# Substitutions in a nanobody against a bacterial DUF5615 protein

The target is a bacterial DUF5615 domain-containing protein.

Target sequence: MKVYLDDDMDSNVLIGLLEKAGHKVVSPRAAGTRGQTDENHLRYAAEQGFVLLTANAVDFIELHQQWMSRRETHHGILIVYRENNPVQDMTLQEIAQAITRVERSGLGLENSYQNLNFWRGGGQA

Starting nanobody (VHH), numbered sequentially along the chain: QVQLQESGGGLVQAGGSLRLSCAASGSDISDLQVGWYRQAPGKQREFVAISFLSRTEYAGSVKGRFTISRDNAKNTVYLQMNSLEPEDTAVYYCNVLTPYGNYWGQGTQVTVSA

Modelled complex:
Amino acid sequence: MKVYLDDDMDSNVLIGLLEKAGHKVVSPRAAGTRGQTDENHLRYAAEQGFVLLTANAVDFIELHQQWMSRRETHHGILIVYRENNPVQDMTLQEIAQAITRVERSGLGLENSYQNLNFWRGGGQA
Amino acid sequence: QVQLQESGGGLVQAGGSLRLSCAASGSDISDLQVGWYRQAPGKQREFVAISFLSRTEYAGSVKGRFTISRDNAKNTVYLQMNSLEPEDTAVYYCNVLTPYGNYWGQGTQVTVSA
Repeated sequence: MKVYLDDDMDSNVLIGLLEKAGHKVVSPRAAGTRGQTDENHLRYAAEQGFVLLTANAVDFIELHQQWMSRRETHHGILIVYRENNPVQDMTLQEIAQAITRVERSGLGLENSYQNLNFWRGGGQA
Repeated sequence: QVQLQESGGGLVQAGGSLRLSCAASGSDISDLQVGWYRQAPGKQREFVAISFLSRTEYAGSVKGRFTISRDNAKNTVYLQMNSLEPEDTAVYYCNVLTPYGNYWGQGTQVTVSA
């Protein structure tokens, strides 16, 4: 999967895990988009053919709704939900595994957002 | 396939309260993400609230006034709307997100008069 990281997901450990799993990964640092708006991040991902990974559910769900109403398109948004509880939150390894499970499921991500936590424990059959 | 039926909308004066309900069928929503969205005439559909496991999140314009809740035993989602303002006038939609996509109800009208 081609994955663009939002600023809140920009971790060298996560990038390494995703690349080891066979994904192509672009960070805001590598793209020159660090510190830009959420819309600029989504636009970069959409123009470059990447799925966007974020932990900022509210802002990206709102942005997605705005884009659909304006007939703008993207290749998908994967959202990591955190409960501010390290025992309950996905680790970086679990995030990378969940992304691989989404890819293997054949789920179409075009013009949609998805809760990545659904794939933490093996995903839906 | 999830089917959603909203109810509880209506006409209310500013400062009043309403409770919206959304009955889900076709799938158990306990481990799913549920939410409320709204669309005012001539405006884009906007996020209102979501619930996933123990987490709730709200749009800034409704935070402190609206409360999302659910009764998983009844497979039902609620939106308690307090201190209603004319700007809250919209069609309110229930949403359930599954691994395979989003499911929407047909909407319920909420009208807040001055």

Every structure and outcome here is a computed prediction, not a laboratory measurement.

## Candidate 1: Q33M+F52E+P99Y

With Q33M+F52E+P99Y included, the binder is predicted to fall far short of the baseline, here the starting design. In that design, Gln33 in CDR1 hydrogen-bonds to the target's Tyr81 and Asn115, and Phe52 in CDR2 rests against target Tyr81, Asn115, Asn117 and Phe118. Pro99 in CDR3 lies on target Phe118, Trp119 and Gln124, with its backbone bonded to Gln114. The variant has no reliable binding position, and the blame cannot be assigned among its substitutions.

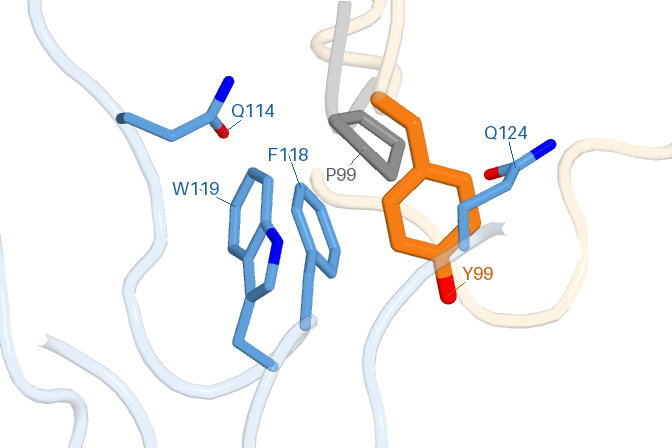
P99Y beside target Gln114, Phe118, Trp119 and Gln124, with the old side chain in gray, the new one in orange and target residues in blue. Here and below, any dashes link polar atoms that lie close in one sampled model; the text goes by what most predictions agree on, which may be fewer bonds.

## Candidate 2: R55L+P99L+Y100W

According to the prediction, the R55L+P99L+Y100W variant binds much worse than the baseline. Arg55 in CDR2 donates a hydrogen bond to the backbone of target Arg82, which a leucine side chain cannot do. In CDR3, Leu99 gives up proline's rigidity, and Trp100 enlarges a ring that lies against target Gln124. Any of these could explain why the complex becomes uncertain.

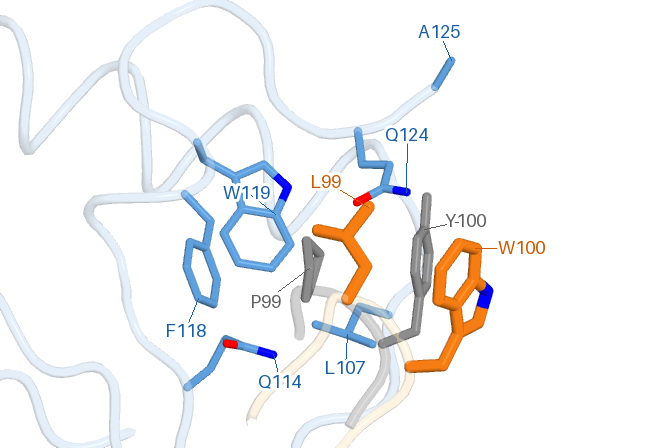
P99L and Y100W near target Gln114, Phe118, Trp119 and Gln124.

## Candidate 3: L32N+L97R+N102I

L32N+L97R+N102I appears highly detrimental to predicted binding. Leu32 in CDR1 and Leu97 in CDR3 both meet the target's Phe118, and Leu97 also lies along its Tyr113–Asn115 strand. Asn102 in CDR3 hydrogen-bonds to target Tyr113. The candidate puts polar groups at hydrophobic contacts and a hydrocarbon at a polar one, a combined mismatch that may be why no trustworthy complex emerges.

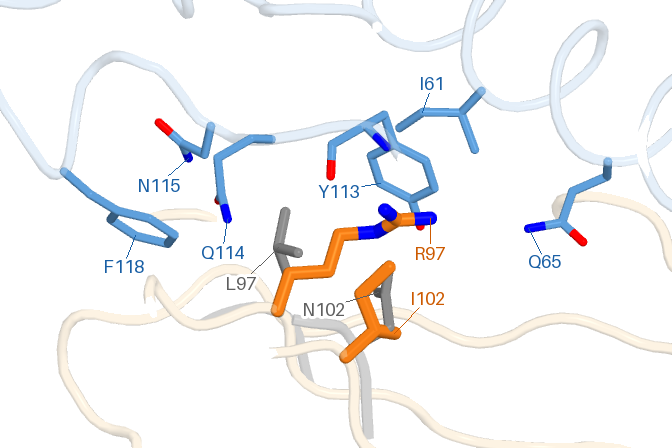
L97R and N102I with target Tyr113, Gln114, Asn115 and Phe118.

## Candidate 4: Y100G

Applied to this binder, Y100G is predicted to be very damaging, and the nanobody can no longer be placed with confidence. Tyr100 rests only against the target's Gln124, a modest contact for so large an effect. Glycine also frees the backbone next to Pro99, so the cost may include a less well-defined CDR3 loop.

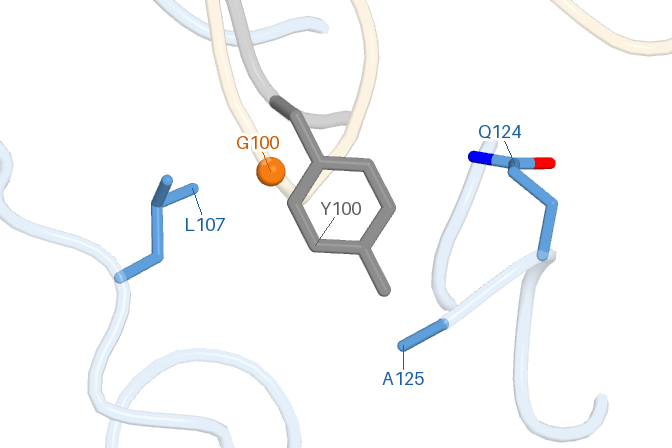
Y100G near target Leu107, Gln124 and Ala125.

## Candidate 5: Q33E

The modeled complex suggests that Q33E greatly loosens binding relative to the baseline. Glutamate keeps the length of Gln33, which hydrogen-bonds to target Tyr81 and Asn115, but it carries a charge and can only accept hydrogen bonds. Its contacts cannot be read from the uncertain structure, so the cause of the loss in this background is unresolved. The starting design remains the baseline.

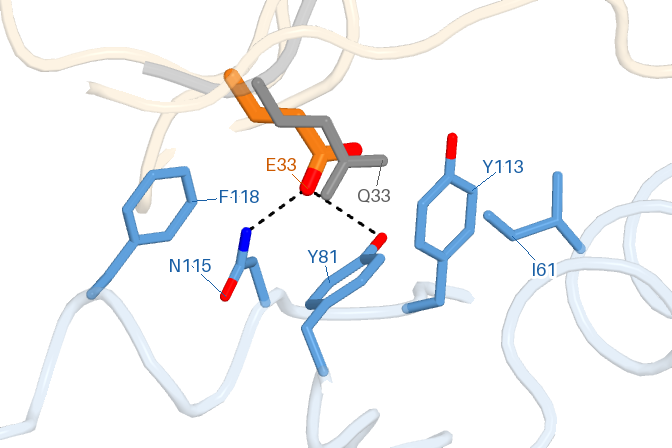
Q33E among target Ile61, Tyr81, Tyr113, Asn115 and Phe118.

## Candidate 6: F52L+L97Q+G101F

As long as F52L+L97Q+G101F is present, this binder is expected to underperform the baseline badly. Leu52 removes the aromatic ring that meets target Tyr81 and Phe118, and Gln97 makes another Phe118 contact polar. Gly101 in CDR3 has no consistent target partner, though phenylalanine there could reshape the loop. No dependable binding arrangement remains to separate these effects.

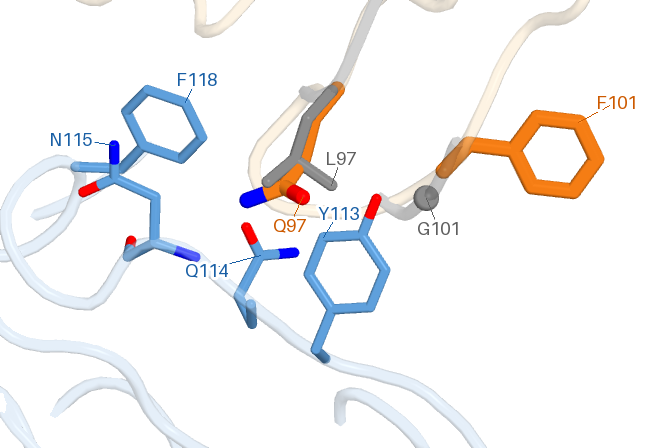
L97Q and G101F near target Tyr113, Gln114, Asn115 and Phe118.

## Candidate 7: E57Y

According to the prediction, the E57Y variant binds the target better than the baseline. Glu57 in CDR2 lies against target Val58 alone, whereas Tyr57 keeps that contact and reaches Tyr81. An aromatic ring probably suits this largely nonpolar surface better than a carboxylate. Elsewhere, the binder's Arg55 settles against target Glu83, while its Leu97 loses contact with Gln114. E57Y is carried forward in the new baseline.

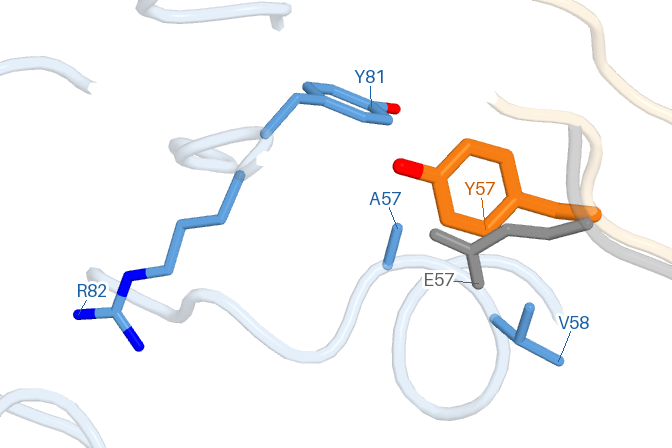
E57Y with target Ala57, Val58, Tyr81 and Arg82.

## Candidate 8: I50W

I50W appears severely detrimental to modeled binding. Ile50 in CDR2, which lies against target Tyr81 in the starting design, only grazes target Ile61 in the current baseline. Tryptophan yields no credible complex. A light contact need not mean spare room, and the rigid indole may crowd the target or neighboring binder side chains.

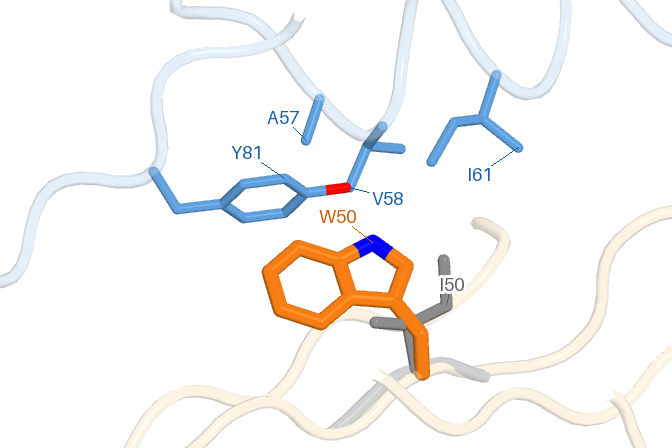
I50W near target Val58, Ile61 and Tyr81.

## Candidate 9: S54G

Applied to this binder, S54G is predicted to be detrimental to binding. Ser54 in CDR2 hydrogen-bonds to Glu83 in a target loop. Gly54 has no lasting contact, and the neighboring Leu53 also comes away from Glu83. A hydroxyl is a natural partner for a carboxylate, and this one seems to help hold the two loops together.

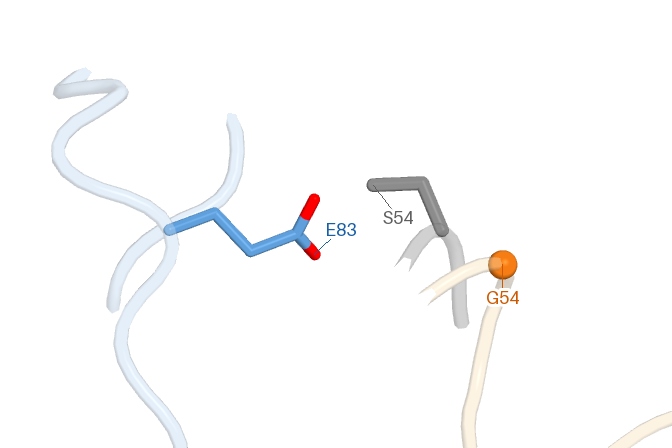
S54G beside target Glu83.

## Candidate 10: I50A

The modeled complex suggests that I50A weakens binding sharply, leaving the nanobody's position in doubt. Losing the faint contact between Ile50 and target Ile61 hardly explains this. Since both a larger and a smaller residue fare badly, isoleucine may be the right size to fill the space and support the surrounding binder side chains.

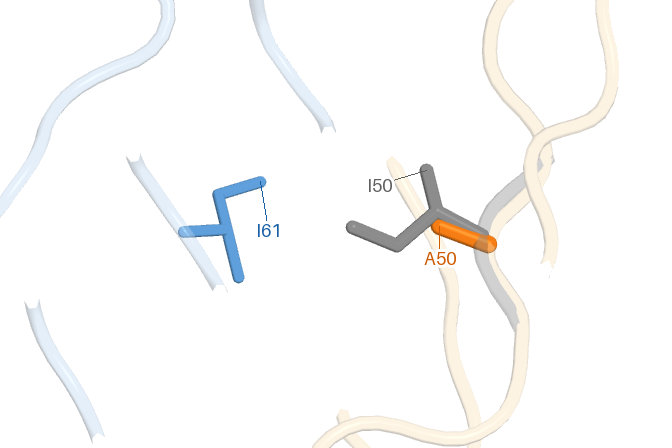
I50A beside target Ile61.

## Candidate 11: L32Y+L53G+Y100I

With L32Y+L53G+Y100I included, the binder is expected to do far worse than the baseline. Tyr32 enlarges a contact with target Phe118, and Gly53 removes a CDR2 side chain that rests on target Glu83. Ile100 replaces a tyrosine that, in this baseline, lies against target Ala125 and hydrogen-bonds to its backbone, a bond isoleucine's side chain cannot make. The resulting structure is too uncertain to single out a cause.

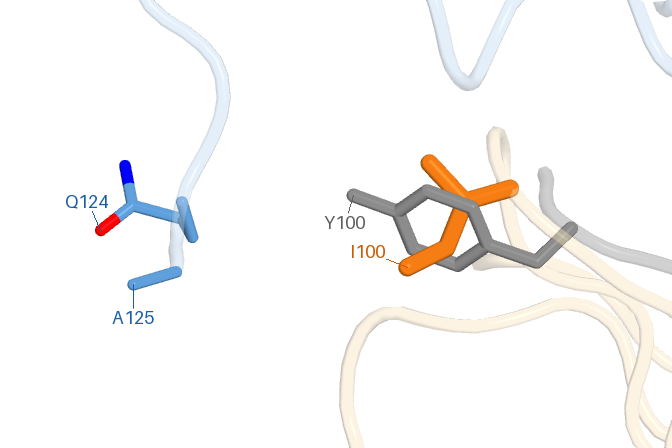
Y100I near target Gln124 and Ala125.

## Candidate 12: Y57R

According to the prediction, the Y57R variant binds much more weakly than the baseline, with no settled position on the target. Arginine replaces the ring spanning target Val58 and Tyr81 with a flexible, positive side chain. Glutamate lacks a ring too, yet supports a complex in the starting design, so arginine's length or charge probably adds to the penalty.

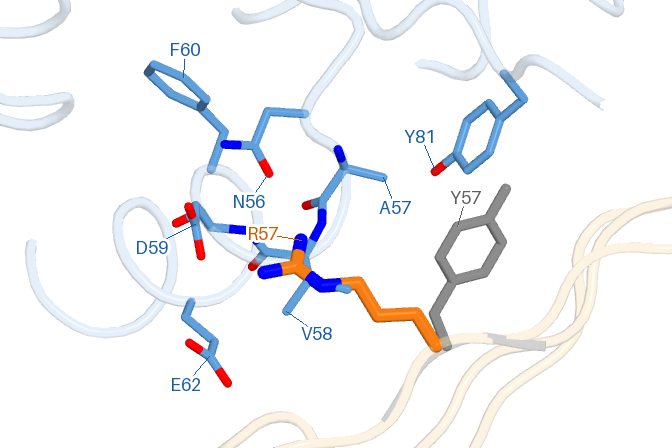
Y57R near target Val58, Asp59, Glu62 and Tyr81.

## Candidate 13: F52H

F52H appears strongly detrimental to computed binding. Phe52 sits among the target's Tyr81, Asn115, Asn117 and Phe118, while the histidine variant cannot be placed reliably. Histidine is aromatic but smaller and more polar, which suggests that this site needs the broad hydrophobic face of a six-membered ring.

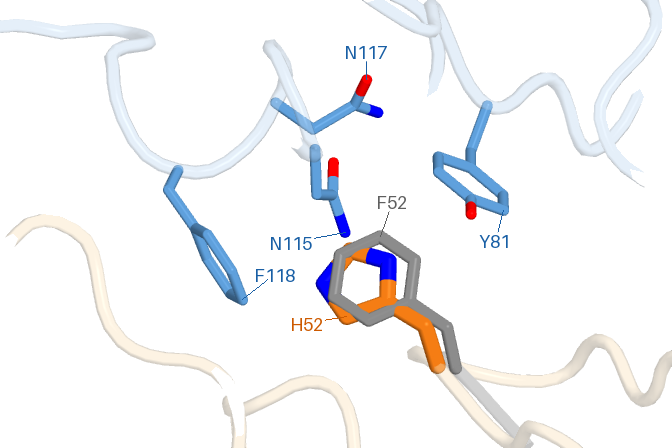
F52H among target Tyr81, Asn115, Asn117 and Phe118.

## Candidate 14: D31G+L53I+S54T

Applied to this binder, D31G+L53I+S54T is predicted to reduce binding. Position 31 in CDR1 skims target Phe118 with either residue, and Thr54 preserves the hydrogen bond to target Glu83. However, Ile53 only brushes target Glu83 and Gln88, where leucine rests firmly on Glu83, and the binder's Leu32 loses its contact with Phe118. These looser contacts may account for the decline, although no single substitution is isolated.

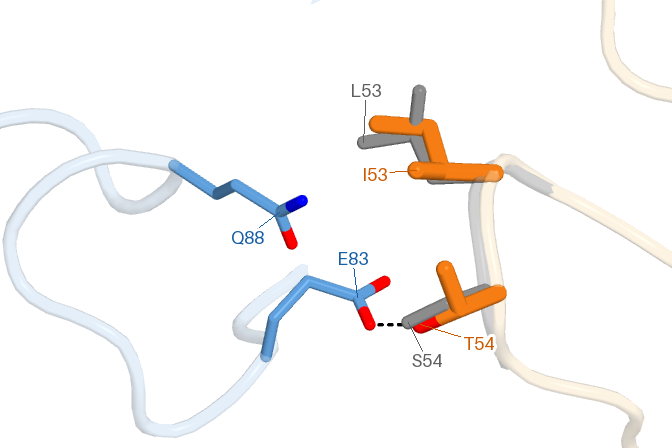
L53I and S54T with target Glu83 and Gln88.

## Candidate 15: D31E+Q33E+F52Y

The modeled complex suggests that D31E+Q33E+F52Y tightens binding relative to the baseline. Glu31 skims target Phe118 as aspartate does, and Tyr52 retains the contacts of phenylalanine. Glu33 keeps the hydrogen bonds to target Tyr81 and Asn115 and adds one to Tyr113, all plausible donors to a carboxylate. The binder's framework Arg45 also gains a hydrogen bond to target Gln65, and its Ile50 closes onto Ile61.

Q33E alone is strongly unfavorable in the starting design, so its effect seems to depend on Tyr57, Tyr52, Glu31 or some combination of them. The credit belongs to the set, and all three substitutions join E57Y in the baseline.

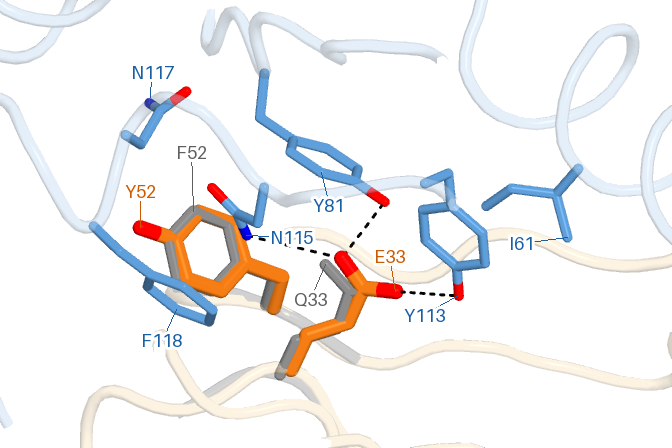
Q33E and F52Y with target Tyr81, Tyr113, Asn115, Asn117 and Phe118.

## Candidate 16: L53G

With L53G added, the binder is predicted to outbind the baseline. Leu53 by now makes only glancing contact with target Glu83, as does Gly53, so the contacts do not explain the gain. Glycine may let CDR2 turn more comfortably. The result also shows that the poor outcome of candidate 11, in an earlier background, is no general verdict on this substitution. L53G is carried forward.

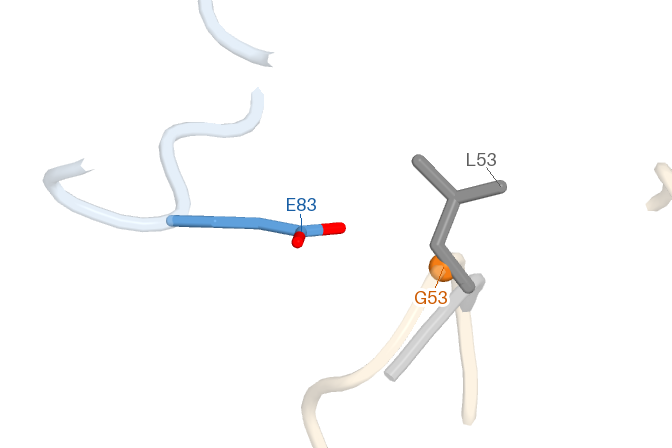
L53G beside target Glu83.

## Candidate 17: Y57R+L97M+P99A

According to the prediction, the Y57R+L97M+P99A variant binds far worse than the baseline, and its placement is unreliable. Y57R again removes the ring from target Val58 and Tyr81 and, given candidate 12, could be enough on its own. Met97 also alters the contact with target Tyr113 and Phe118, while Ala99 removes the proline ring from Phe118, Trp119 and Ala125. Their separate effects remain unknown.

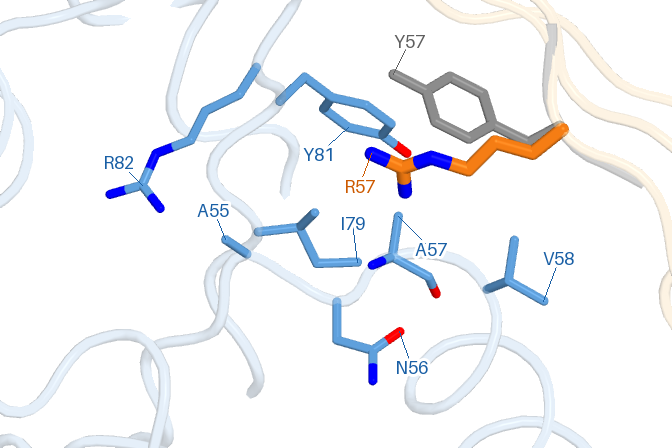
Y57R near target Ala57, Val58, Tyr81 and Arg82.

## Candidate 18: E33D

E33D appears very detrimental to predicted binding and gives no dependable complex. Aspartate keeps the charge of Glu33 but is one methylene shorter. It probably cannot reach target Tyr81, Tyr113 and Asn115 together, so charge alone does not seem to satisfy this site. The baseline stays unchanged.

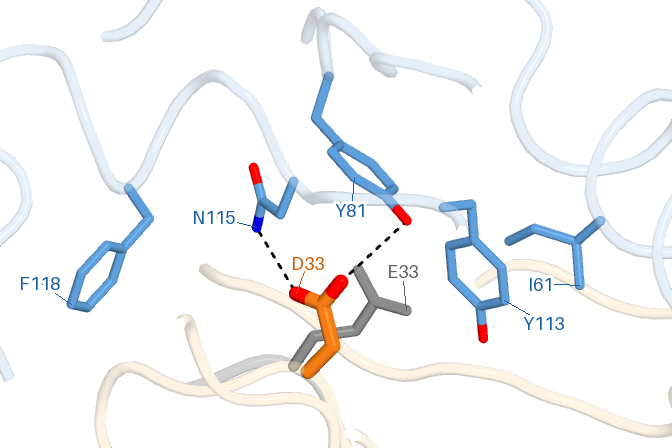
E33D with target Tyr81, Tyr113, Asn115 and Phe118.

## The resulting design

The best design overall is candidate 16, which carries D31E+Q33E+F52Y+L53G+E57Y. Its interface is modeled with confidence, and it is predicted to bind far better than the starting nanobody.

Final sequence: QVQLQESGGGLVQAGGSLRLSCAASGSDISELEVGWYRQAPGKQREFVAISYGSRTYYAGSVKGRFTISRDNAKNTVYLQMNSLEPEDTAVYYCNVLTPYGNYWGQGTQVTVSA

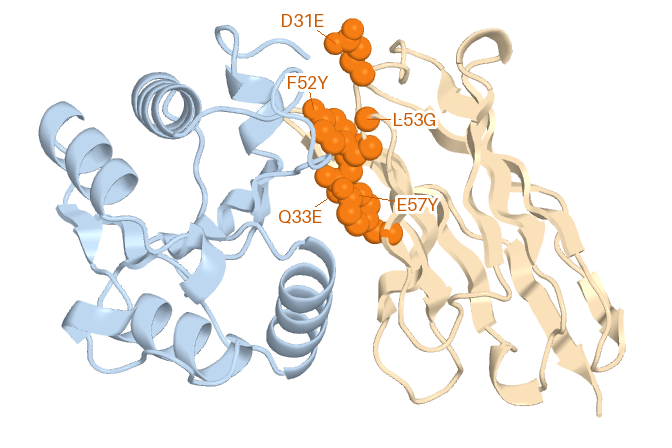
The final complex, with the target in pale blue, the binder in pale orange and side chains that differ from the start as orange spheres.

## What the predictions favor for this target

The interface centers on the target's Tyr81, its Tyr113–Asn115 strand and Phe118. Here the predictions favor a polar side chain of glutamine's length at binder position 33, with glutamate working in the later background. They also favor phenylalanine or tyrosine at 52, and tyrosine at 57 to span target Val58 and Tyr81.

At target Glu83, the preferred arrangement is a hydroxyl at binder position 54, alongside Arg55 and a glycine at 53. The binder's Leu32, Leu97, Pro99 and Tyr100 cover the hydrophobic surface around target Phe118 and Trp119, although only Tyr100 among them is tested alone. Ile50 fits against target Ile61. The unaltered framework residues Tyr37, Gln44, Arg45 and Phe47 line the target helix from Val58 to Ser69.

The predictions argue against shortening Glu33, placing histidine at 52 or arginine at 57, making Ile50 much larger or smaller, and reducing Ser54 or Tyr100 to glycine. They also favor retesting a substitution once its neighbors change, since the same residue can fare very differently in a new background.